Changing a minibinder against a Bacteroides peptidase C58 protein

The target was a peptidase C58 YopT-type domain-containing protein from Bacteroides.

Target sequence: MDEKLLPYFENVNDGGEQSKYLKEFGNEETQGGICLHLSITWLYLWHNSTNKAPNTIWQEMKTPTLIQQIASNQRSYQQYYPNIADNVSLATRNSLHVTGTNAGEIYQITTNALVKSNMLLYVINLEKDHKPVGRHAIAAIATRGRFYLYDPNVGVMSVPMPNMKELIEKIPYIYGKHSLNISQTSVYNIS

Starting binder: MTLREFLEALIFADREDEDSVVEKFLEERGGKDRYRVAFRKEEDEEERYLLVLIKDSKGKPKGFAYVSADIKDGDAKVTILLN

Co-folded model of the target and the binder:
């Protein structure tokens, strides 16, 4: 567990083990990562839950059957529906939709987005040595006075809403540990 | 009215009164042509929550605030989170 992230987990942290769980439950379809559909699925399950806290939802996602379904969906949707809005609608059986998008500095685009909806999907472009190396998806839920941040490679972190900036500022640190720079961040409003 | 007074008035306002509260706040500050207010409320059984974003006419953020209040007590906790 990363010591600098530990204060943001409400329980004993096992979220950094998502890559471990993907290796244990994954197959050839999960080799390229499934962060987009993991993030969308976390939003979907919370949205359909009856008053569950967002940090409890990710425990439901650790099953091999669900991981295989998420991987299959991501592969299928990337082939036919490459844009984010289509992925959100199809992966959630039209229960959730993208209602807006913005790009920029992550704290600023987050504050703009949160006055419009309480569910957010981020797409983060990553570079190493000034070369694109990929994209990563994470999600956020603001509810009941807390800001929850789900990074599939880390787990669900949260803070009281007044401390939201502190948590958001840890996002560059997460990738910086691996010599990865964020070149662009997009946020998608989900409702 | 002060920023704090505005935030407290807005979190407790009924939906039909919200635009009037925003308009009153902005009248002292150059009106709706100079600033715009976006906000969102959420409520559970015990508490109400408010996020407020204030932008200038070009859409640049000028203020961001989070407010929570116990529905029964009417006391608000205001946090000003500026960009």
């Amino acid at each position: 567990m990363d010591e600098k992230l530990l204060p943001y987990f409400e329980n004993v942290n096992d979220g950094g083990e998502q890559s471990k769980y993907l290796k244990e439950f994954g197959n050839e379809e999960t080799q390229g990562g499934i962060c987009l559909h993991l993030s969308i699925t976390w939003l979907y399950l919370w949205h359909n839950s009856t008053n569950k806290a967002p940090n409890t939802i990710w425990q439901e996602m650790k099953t091999p059957t669900l991981i295989q379904q998420i991987a299959s969906n991501q592969r299928s949707y990337q082939q036919y529906y490459p844009n984010i809005a289509d992925n959100v609608s199809l992966a959630t059986r039209n229960s959730l939709h993208v209602t807006g998008t913005n790009a920029g500095e992550i704290y600023q685009i987050t504050t703009n987005a949160l006055v419009k909806s309480n569910m957010l999907l981020y797409v983060i472009n990553l570079e190493k040595d000034h070369k694109p190396v990929g994209r990563h998806a994470i999600a956020a839920i603001a509810t009941r006075g807390r800001f929850y941040l789900y990074d599939p490679n880390v787990g669900v972190m949260s803070v009281p809403m007044p401390n939201m900036k502190e948590l958001i500022e840890k996002i560059p640190y997460i990738y910086g540990k691996h010599s990865l720079n964020i070149s662009q961040t997009s946020v998608y409003n989900i409702s | 009215m002060t920023l704090r007074e505005f935030l407290e008035a807005l979190i407790f306002a009924d939906r039909e009164d919200e635009d009037s509260v925003v308009e009153k706040f902005l009248e002292e500050r150059g009106g709706k042509d100079r600033y715009r207010v976006a906000f969102r409320k959420e409520e559970d059984e015990e508490e109400r929550y408010l996020l407020v974003l204030i932008k200038d006419s070009k859409g640049k953020p000028k203020g961001f605030a989070y407010v929570s209040a116990d529905i029964k007590d009417g006391d608000a906790k205001v946090t000003i989170l500026l960009n």

All structures and binding outcomes here were predicted by modelling the complex, not measured.

Step 1. The predicted binding call for A38L/E42W/F64M was a large loss against the starting design, which remained the incumbent. Originally, binder Ala38 lay against target Val115, Glu42 hydrogen-bonded to target Thr143, and Phe64 rested on the target's helical Thr111 and Met164. The variant could not be placed reliably, and no single change could be blamed.

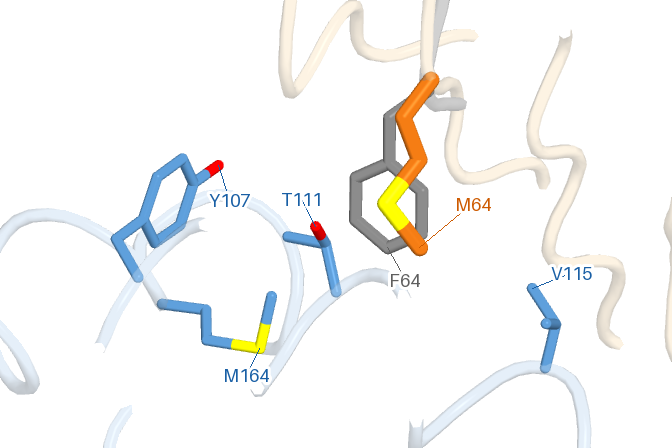
F64M beside target Thr111 and Met164, with the old side chain gray, the new one orange and target residues blue. These views use one predicted model apiece and draw its polar contacts as dashes; some don't hold up in repeat predictions, and the text doesn't count them.

Step 2. With L51T/P61L/Y66L, the complex was predicted to form far less readily. In the incumbent, Leu51 met target Leu114 and Met161, Pro61 met target Gln108, and Tyr66 covered target Met161 and Pro162. Shrinking two strand residues may have left this hydrophobic patch poorly covered, though no dependable model showed it.

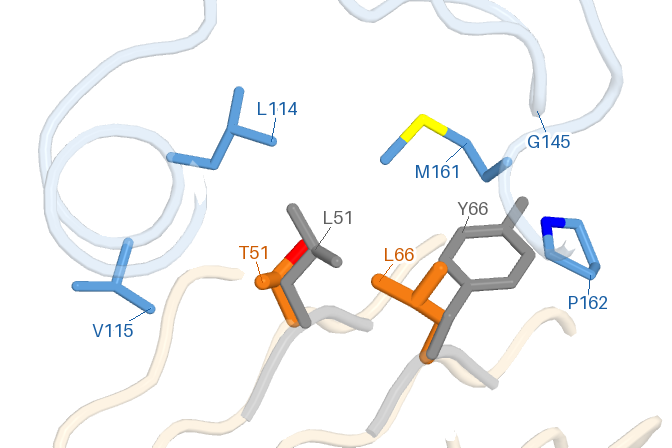
L51T and Y66L near target Leu114, Met161 and Pro162.

Step 3. For Y66F, computed affinity improved, making it the incumbent. Without its hydroxyl, the ring on the binder's third strand kept target Met161 and Pro162 and added Gly145, suggesting that this spot suits a nonpolar ring. Elsewhere, binder Glu42 settled against target Thr143 and gained a hydrogen bond to the Arg144 backbone, while binder Lys55 gained one to target Asn112.

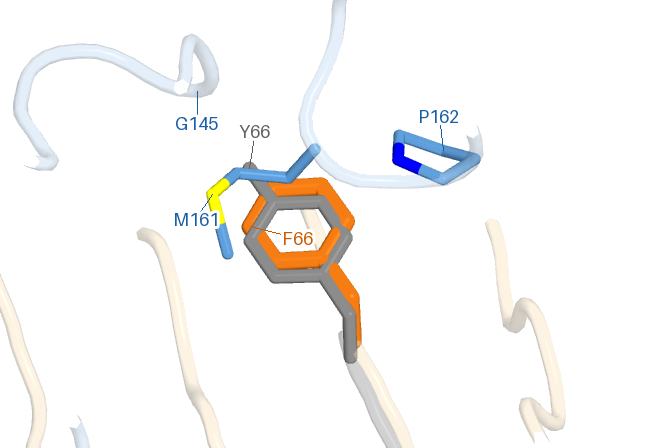
Y66F with target Gly145, Met161 and Pro162.

Step 4. The E42H variant was predicted to bind far more weakly than the incumbent. Histidine on the first strand kept none of glutamate's contacts with target Thr143 and Arg144, and the binder's new contacts with target Asn112 and Gly145 also disappeared. The ring probably could not reproduce the carboxylate's hydrogen-bonding geometry.

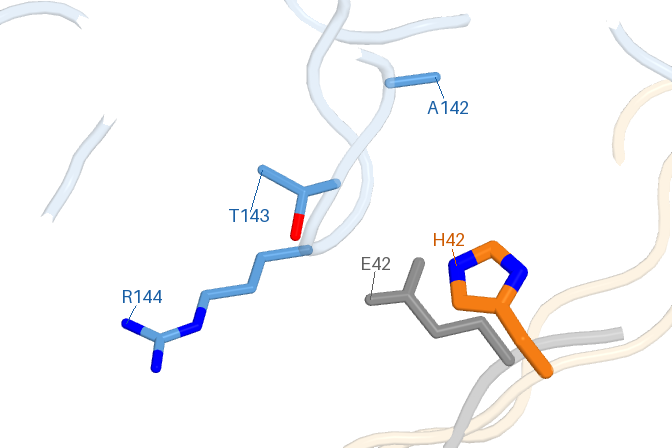
E42H with target Ala142, Thr143 and Arg144.

Step 5. The modelled call for R40M/K55R/F66I was a large loss of binding. Binder Arg40 had hydrogen-bonded to the backbone of target Leu114 while lying along Val115, Ser117 and Asn118. Methionine's side chain cannot donate that bond, and the other changes altered the residues facing target Asn112 and Met161. Without a reliable pose, the cause stayed uncertain.

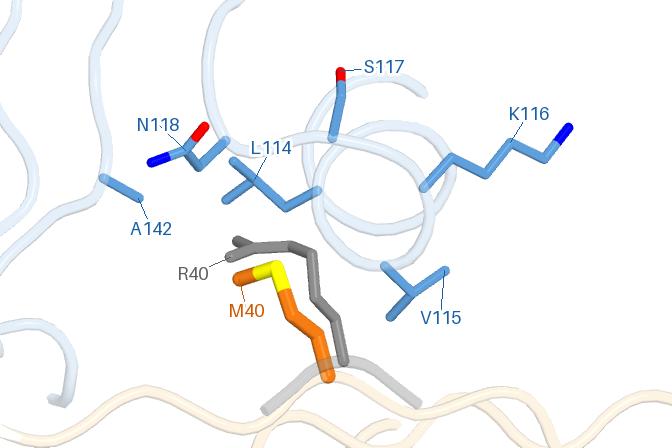
R40M near target Leu114, Val115, Ser117 and Asn118.

Step 6. After R40H/F64Y/L82R, the complex was expected to form less readily. Binder His40 retained only target Val115, whereas Tyr64 preserved the contacts with target Thr111 and Met164. The binder's Arg82 and Asn83 gained backbone hydrogen bonds to target Tyr107 and Lys165, respectively. Losing Arg40's reach may have outweighed these additions, but that change was not tested alone.

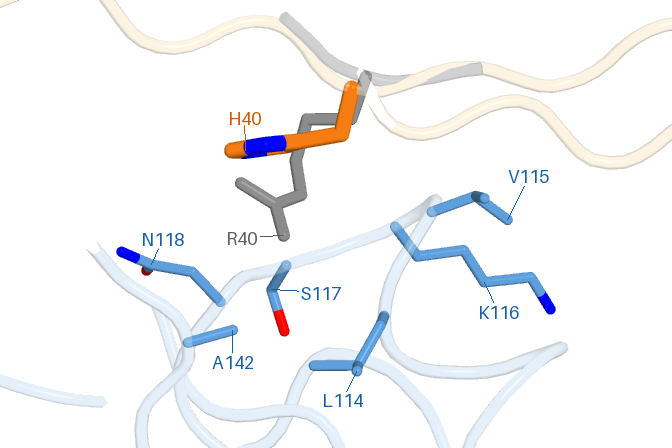
R40H beside target Leu114, Val115, Ser117 and Asn118.

Step 7. Predicted affinity for R40M/E42D/L81M declined steeply from the incumbent's. These changes altered both first-strand side chains that hydrogen-bonded to the target, along with binder Leu81, which touched target Pro162. Disturbing two polar anchors was a plausible cause, although the variant's placement was too uncertain to confirm it.

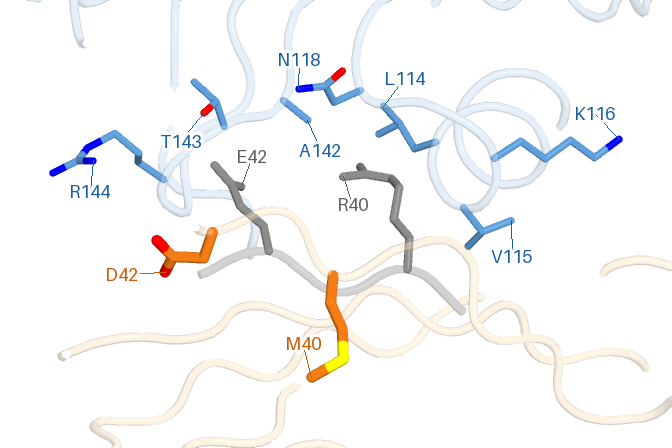
R40M and E42D overlaid on the earlier design's pose, with target Leu114, Asn118, Thr143 and Arg144.

Step 8. The Y49T/F64N/T79Y variant was modelled as a much weaker binder and had no trustworthy pose. Binder Tyr49 had lain against target Arg144 and Gly145, and Thr79 against target Pro162. Replacing the rings of binder Tyr49 and Phe64 with small polar groups probably removed useful packing surface.

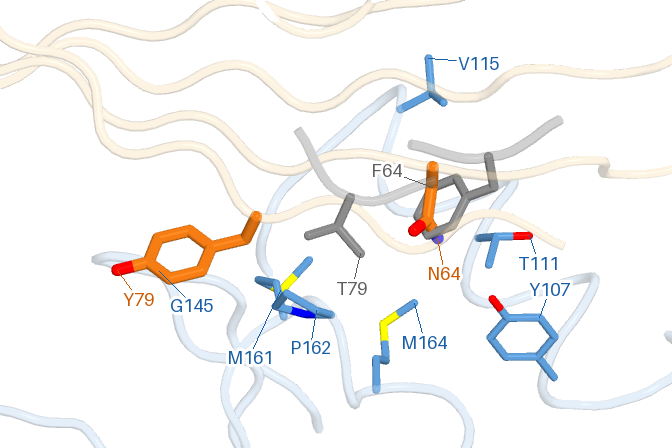
F64N and T79Y with target Thr111, Pro162 and Met164.

Step 9. For V52M/F64D/N83D, the computed binding call was a large loss. Binder Val52 had only grazed target Val115, and Asn83 had no lasting contact. Suspicion therefore fell on placing a charge where Phe64 had met target Thr111 and Met164, but there was no dependable complex to inspect.

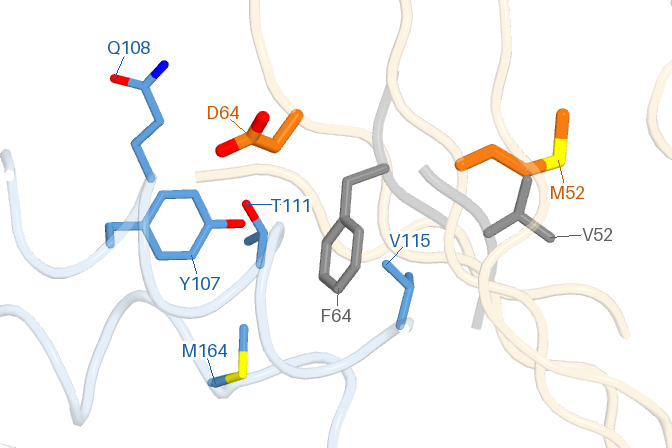
F64D and V52M overlaid on the earlier design's pose, with target Thr111, Val115 and Met164.

Step 10. With E42D alone, the complex was predicted to form far less readily, and the binder could not be positioned with confidence. Aspartate keeps the charge but is one methylene shorter. This suggested that reach to target Thr143 and the Arg144 backbone mattered, and that this change could have sufficed for the result in step 7.

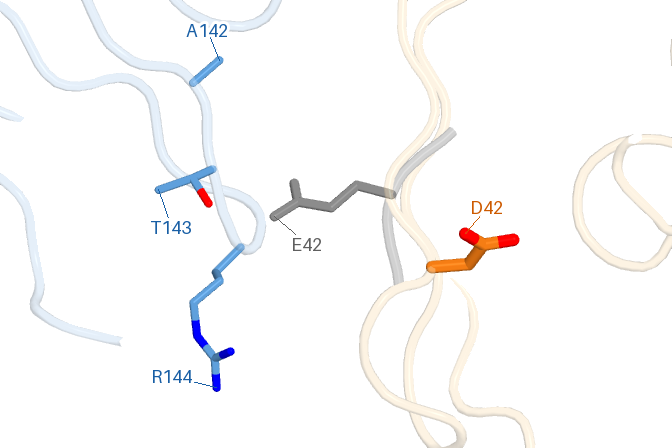
E42D overlaid on the earlier design's pose, with target Ala142, Thr143 and Arg144.

Step 11. Modelled affinity for A9Q/P61I/T79H improved, and these changes joined Y66F in the incumbent. Gln9, in the binder's first helix, made no persistent target contact, like the alanine before it. Loop residue Ile61 exchanged proline's packing against target Gln108 for glancing contacts with Gln108, Thr111 and Asn112, while His79 met target Pro162 as threonine had. The contacts did not explain the gain.

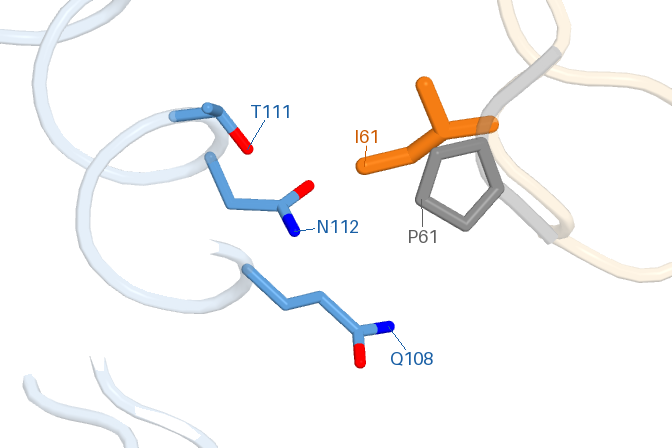
P61I with target Gln108, Thr111 and Asn112.

Step 12. The L81M variant was about equal to the incumbent in predicted binding and was not kept. Methionine in this binder loop retained target Pro162, added Met161 and Met164, and made a backbone hydrogen bond to target Tyr107. More contacts need not mean a better design; ordering a flexible side chain may have offset them.

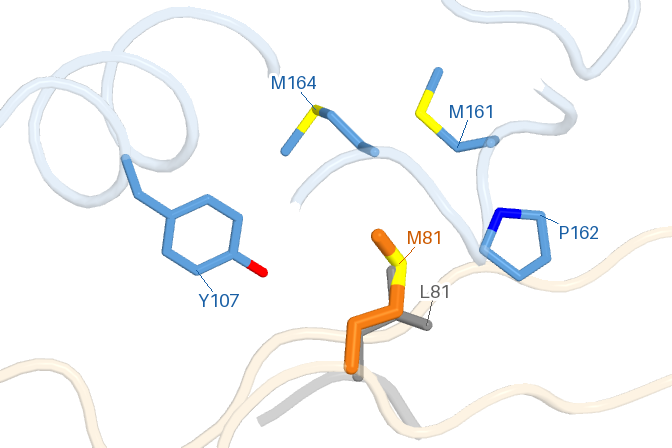
L81M among target Tyr107, Met161, Pro162 and Met164.

Step 13. The predicted call for D33G/E42D/L82P was a large loss of binding. Binder position 33 had no stable target contact before or after, and Pro82 merely brushed target Tyr107. Asp42 lost the hold on target Thr143 and Arg144, making it the likeliest cause given step 10.

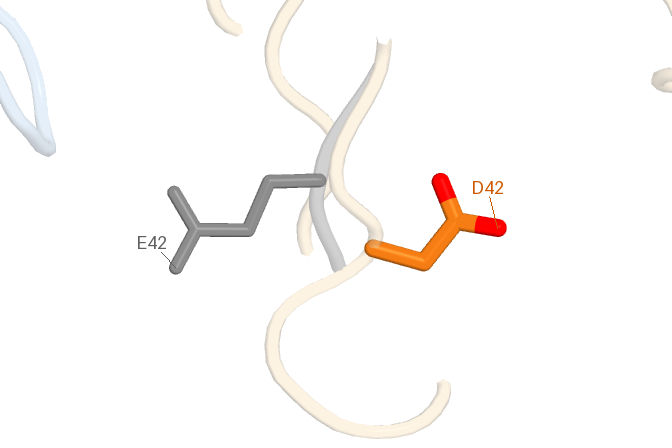
E42D, with the old binder overlaid on the new pose.

Step 14. With F39W/D44Y/F66G, the complex was expected to form much less readily. Binder position 39 still only skimmed target Val115. In a binder loop, Tyr44 replaced aspartate's salt bridge to target Arg144 with a hydrogen bond and also reached target Asn51. Gly66 lost the ring's contacts with target Gly145, Met161 and Pro162. The uncovered patch and the missing charge pair could both have contributed.

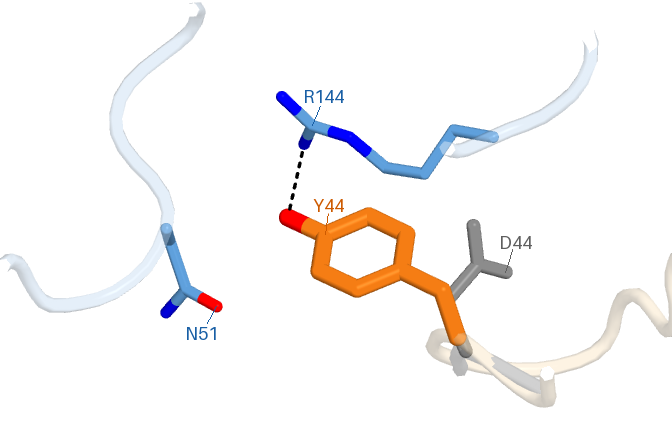
D44Y with target Asn51 and Arg144.

Step 15. Computed affinity for E42R fell far below the incumbent's. Arginine lost the bonds to target Thr143 and Arg144 and only grazed Asn118, while binder Phe66 lost target Gly145. A long, positive side chain probably could not replace a hydrogen-bond acceptor, especially beside a target arginine.

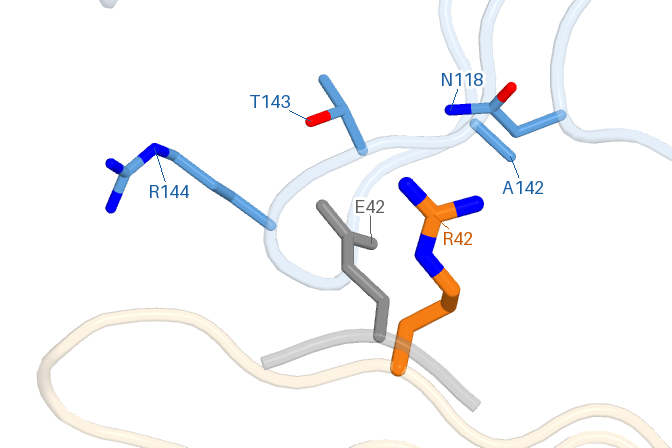
E42R with target Asn118, Thr143 and Arg144.

Step 16. The D17E/I61M/L82P variant was predicted to be a stronger binder and became the incumbent. Binder Met61 packed against target Thr111, which isoleucine had only brushed. Pro82, unlike leucine, made a backbone hydrogen bond to target Tyr107 and rested on Lys165. Binder Phe64 also reached target Tyr107, and Asn83 gained a backbone hydrogen bond to target Lys165. Helical position 17 made no lasting contact, so the loop changes were the likelier contributors, though neither was isolated.

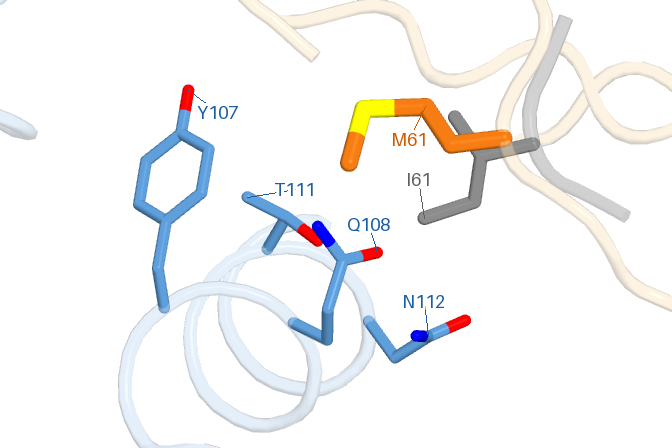
I61M near target Tyr107, Gln108, Thr111 and Asn112.

Step 17. The modelled binding call for L51F was essentially no change, so the incumbent stayed. On the second strand, phenylalanine kept target Met161 but traded Leu114 and Val115 for Ala142. Binder Glu42 lost its contacts, while Arg40, Phe64 and Leu81 gained target Lys116, Leu114 and Met164, respectively. Given how poorly replacements of Glu42 had fared, this new packing may have compensated.

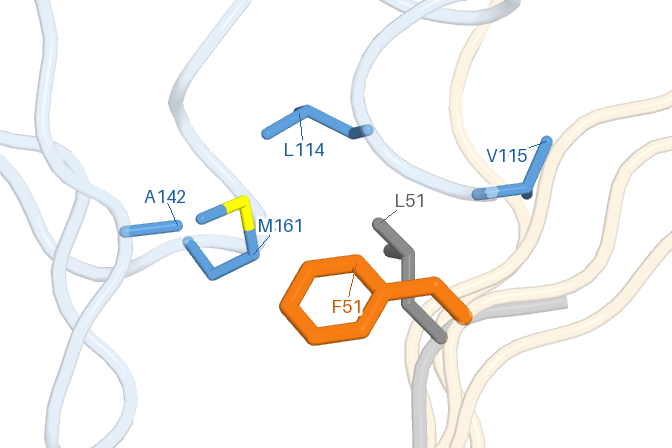
L51F with target Leu114, Val115, Ala142 and Met161.

The best design came from step 16, carried A9Q/D17E/P61M/Y66F/T79H/L82P, and was predicted to bind far better than the start, with a confidently modelled interface.

Final binder: MTLREFLEQLIFADREEEDSVVEKFLEERGGKDRYRVAFRKEEDEEERYLLVLIKDSKGKMKGFAFVSADIKDGDAKVHILPN

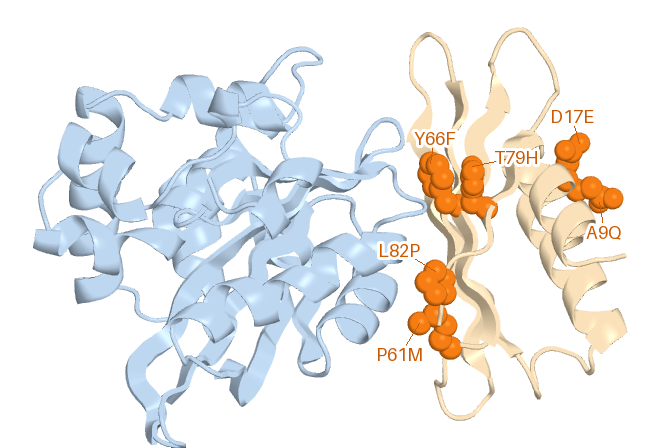
The final complex, with the target pale blue, the binder pale orange and side chains that differ from the start as orange spheres.

Against this target, the predictions favored a binder sheet with a hydrophobic center. Binder Ala38, Leu51 and Leu53 gathered around target Val115, Phe64 covered target Tyr107, Thr111 and Met164, and Phe66 covered target Gly145, Met161 and Pro162. Phenylalanine over tyrosine at 66 was the only gain traced to a single change.

Around that center, the favored binder had polar groups of suitable reach: Glu42 for target Thr143 and the Arg144 backbone, Arg40 for the target's Leu114 backbone, and Lys55 for target Asn112. Binder Asp44 and Glu45 formed salt bridges with target Arg144, which binder Tyr49 also flanked. The binder's Met61, His79 and Pro82 were favored only as parts of combinations. The predictions argued most directly against replacing Glu42, even with aspartate, and, on the weaker evidence of combined changes, against replacing Arg40 or removing the aromatic rings at 64 and 66.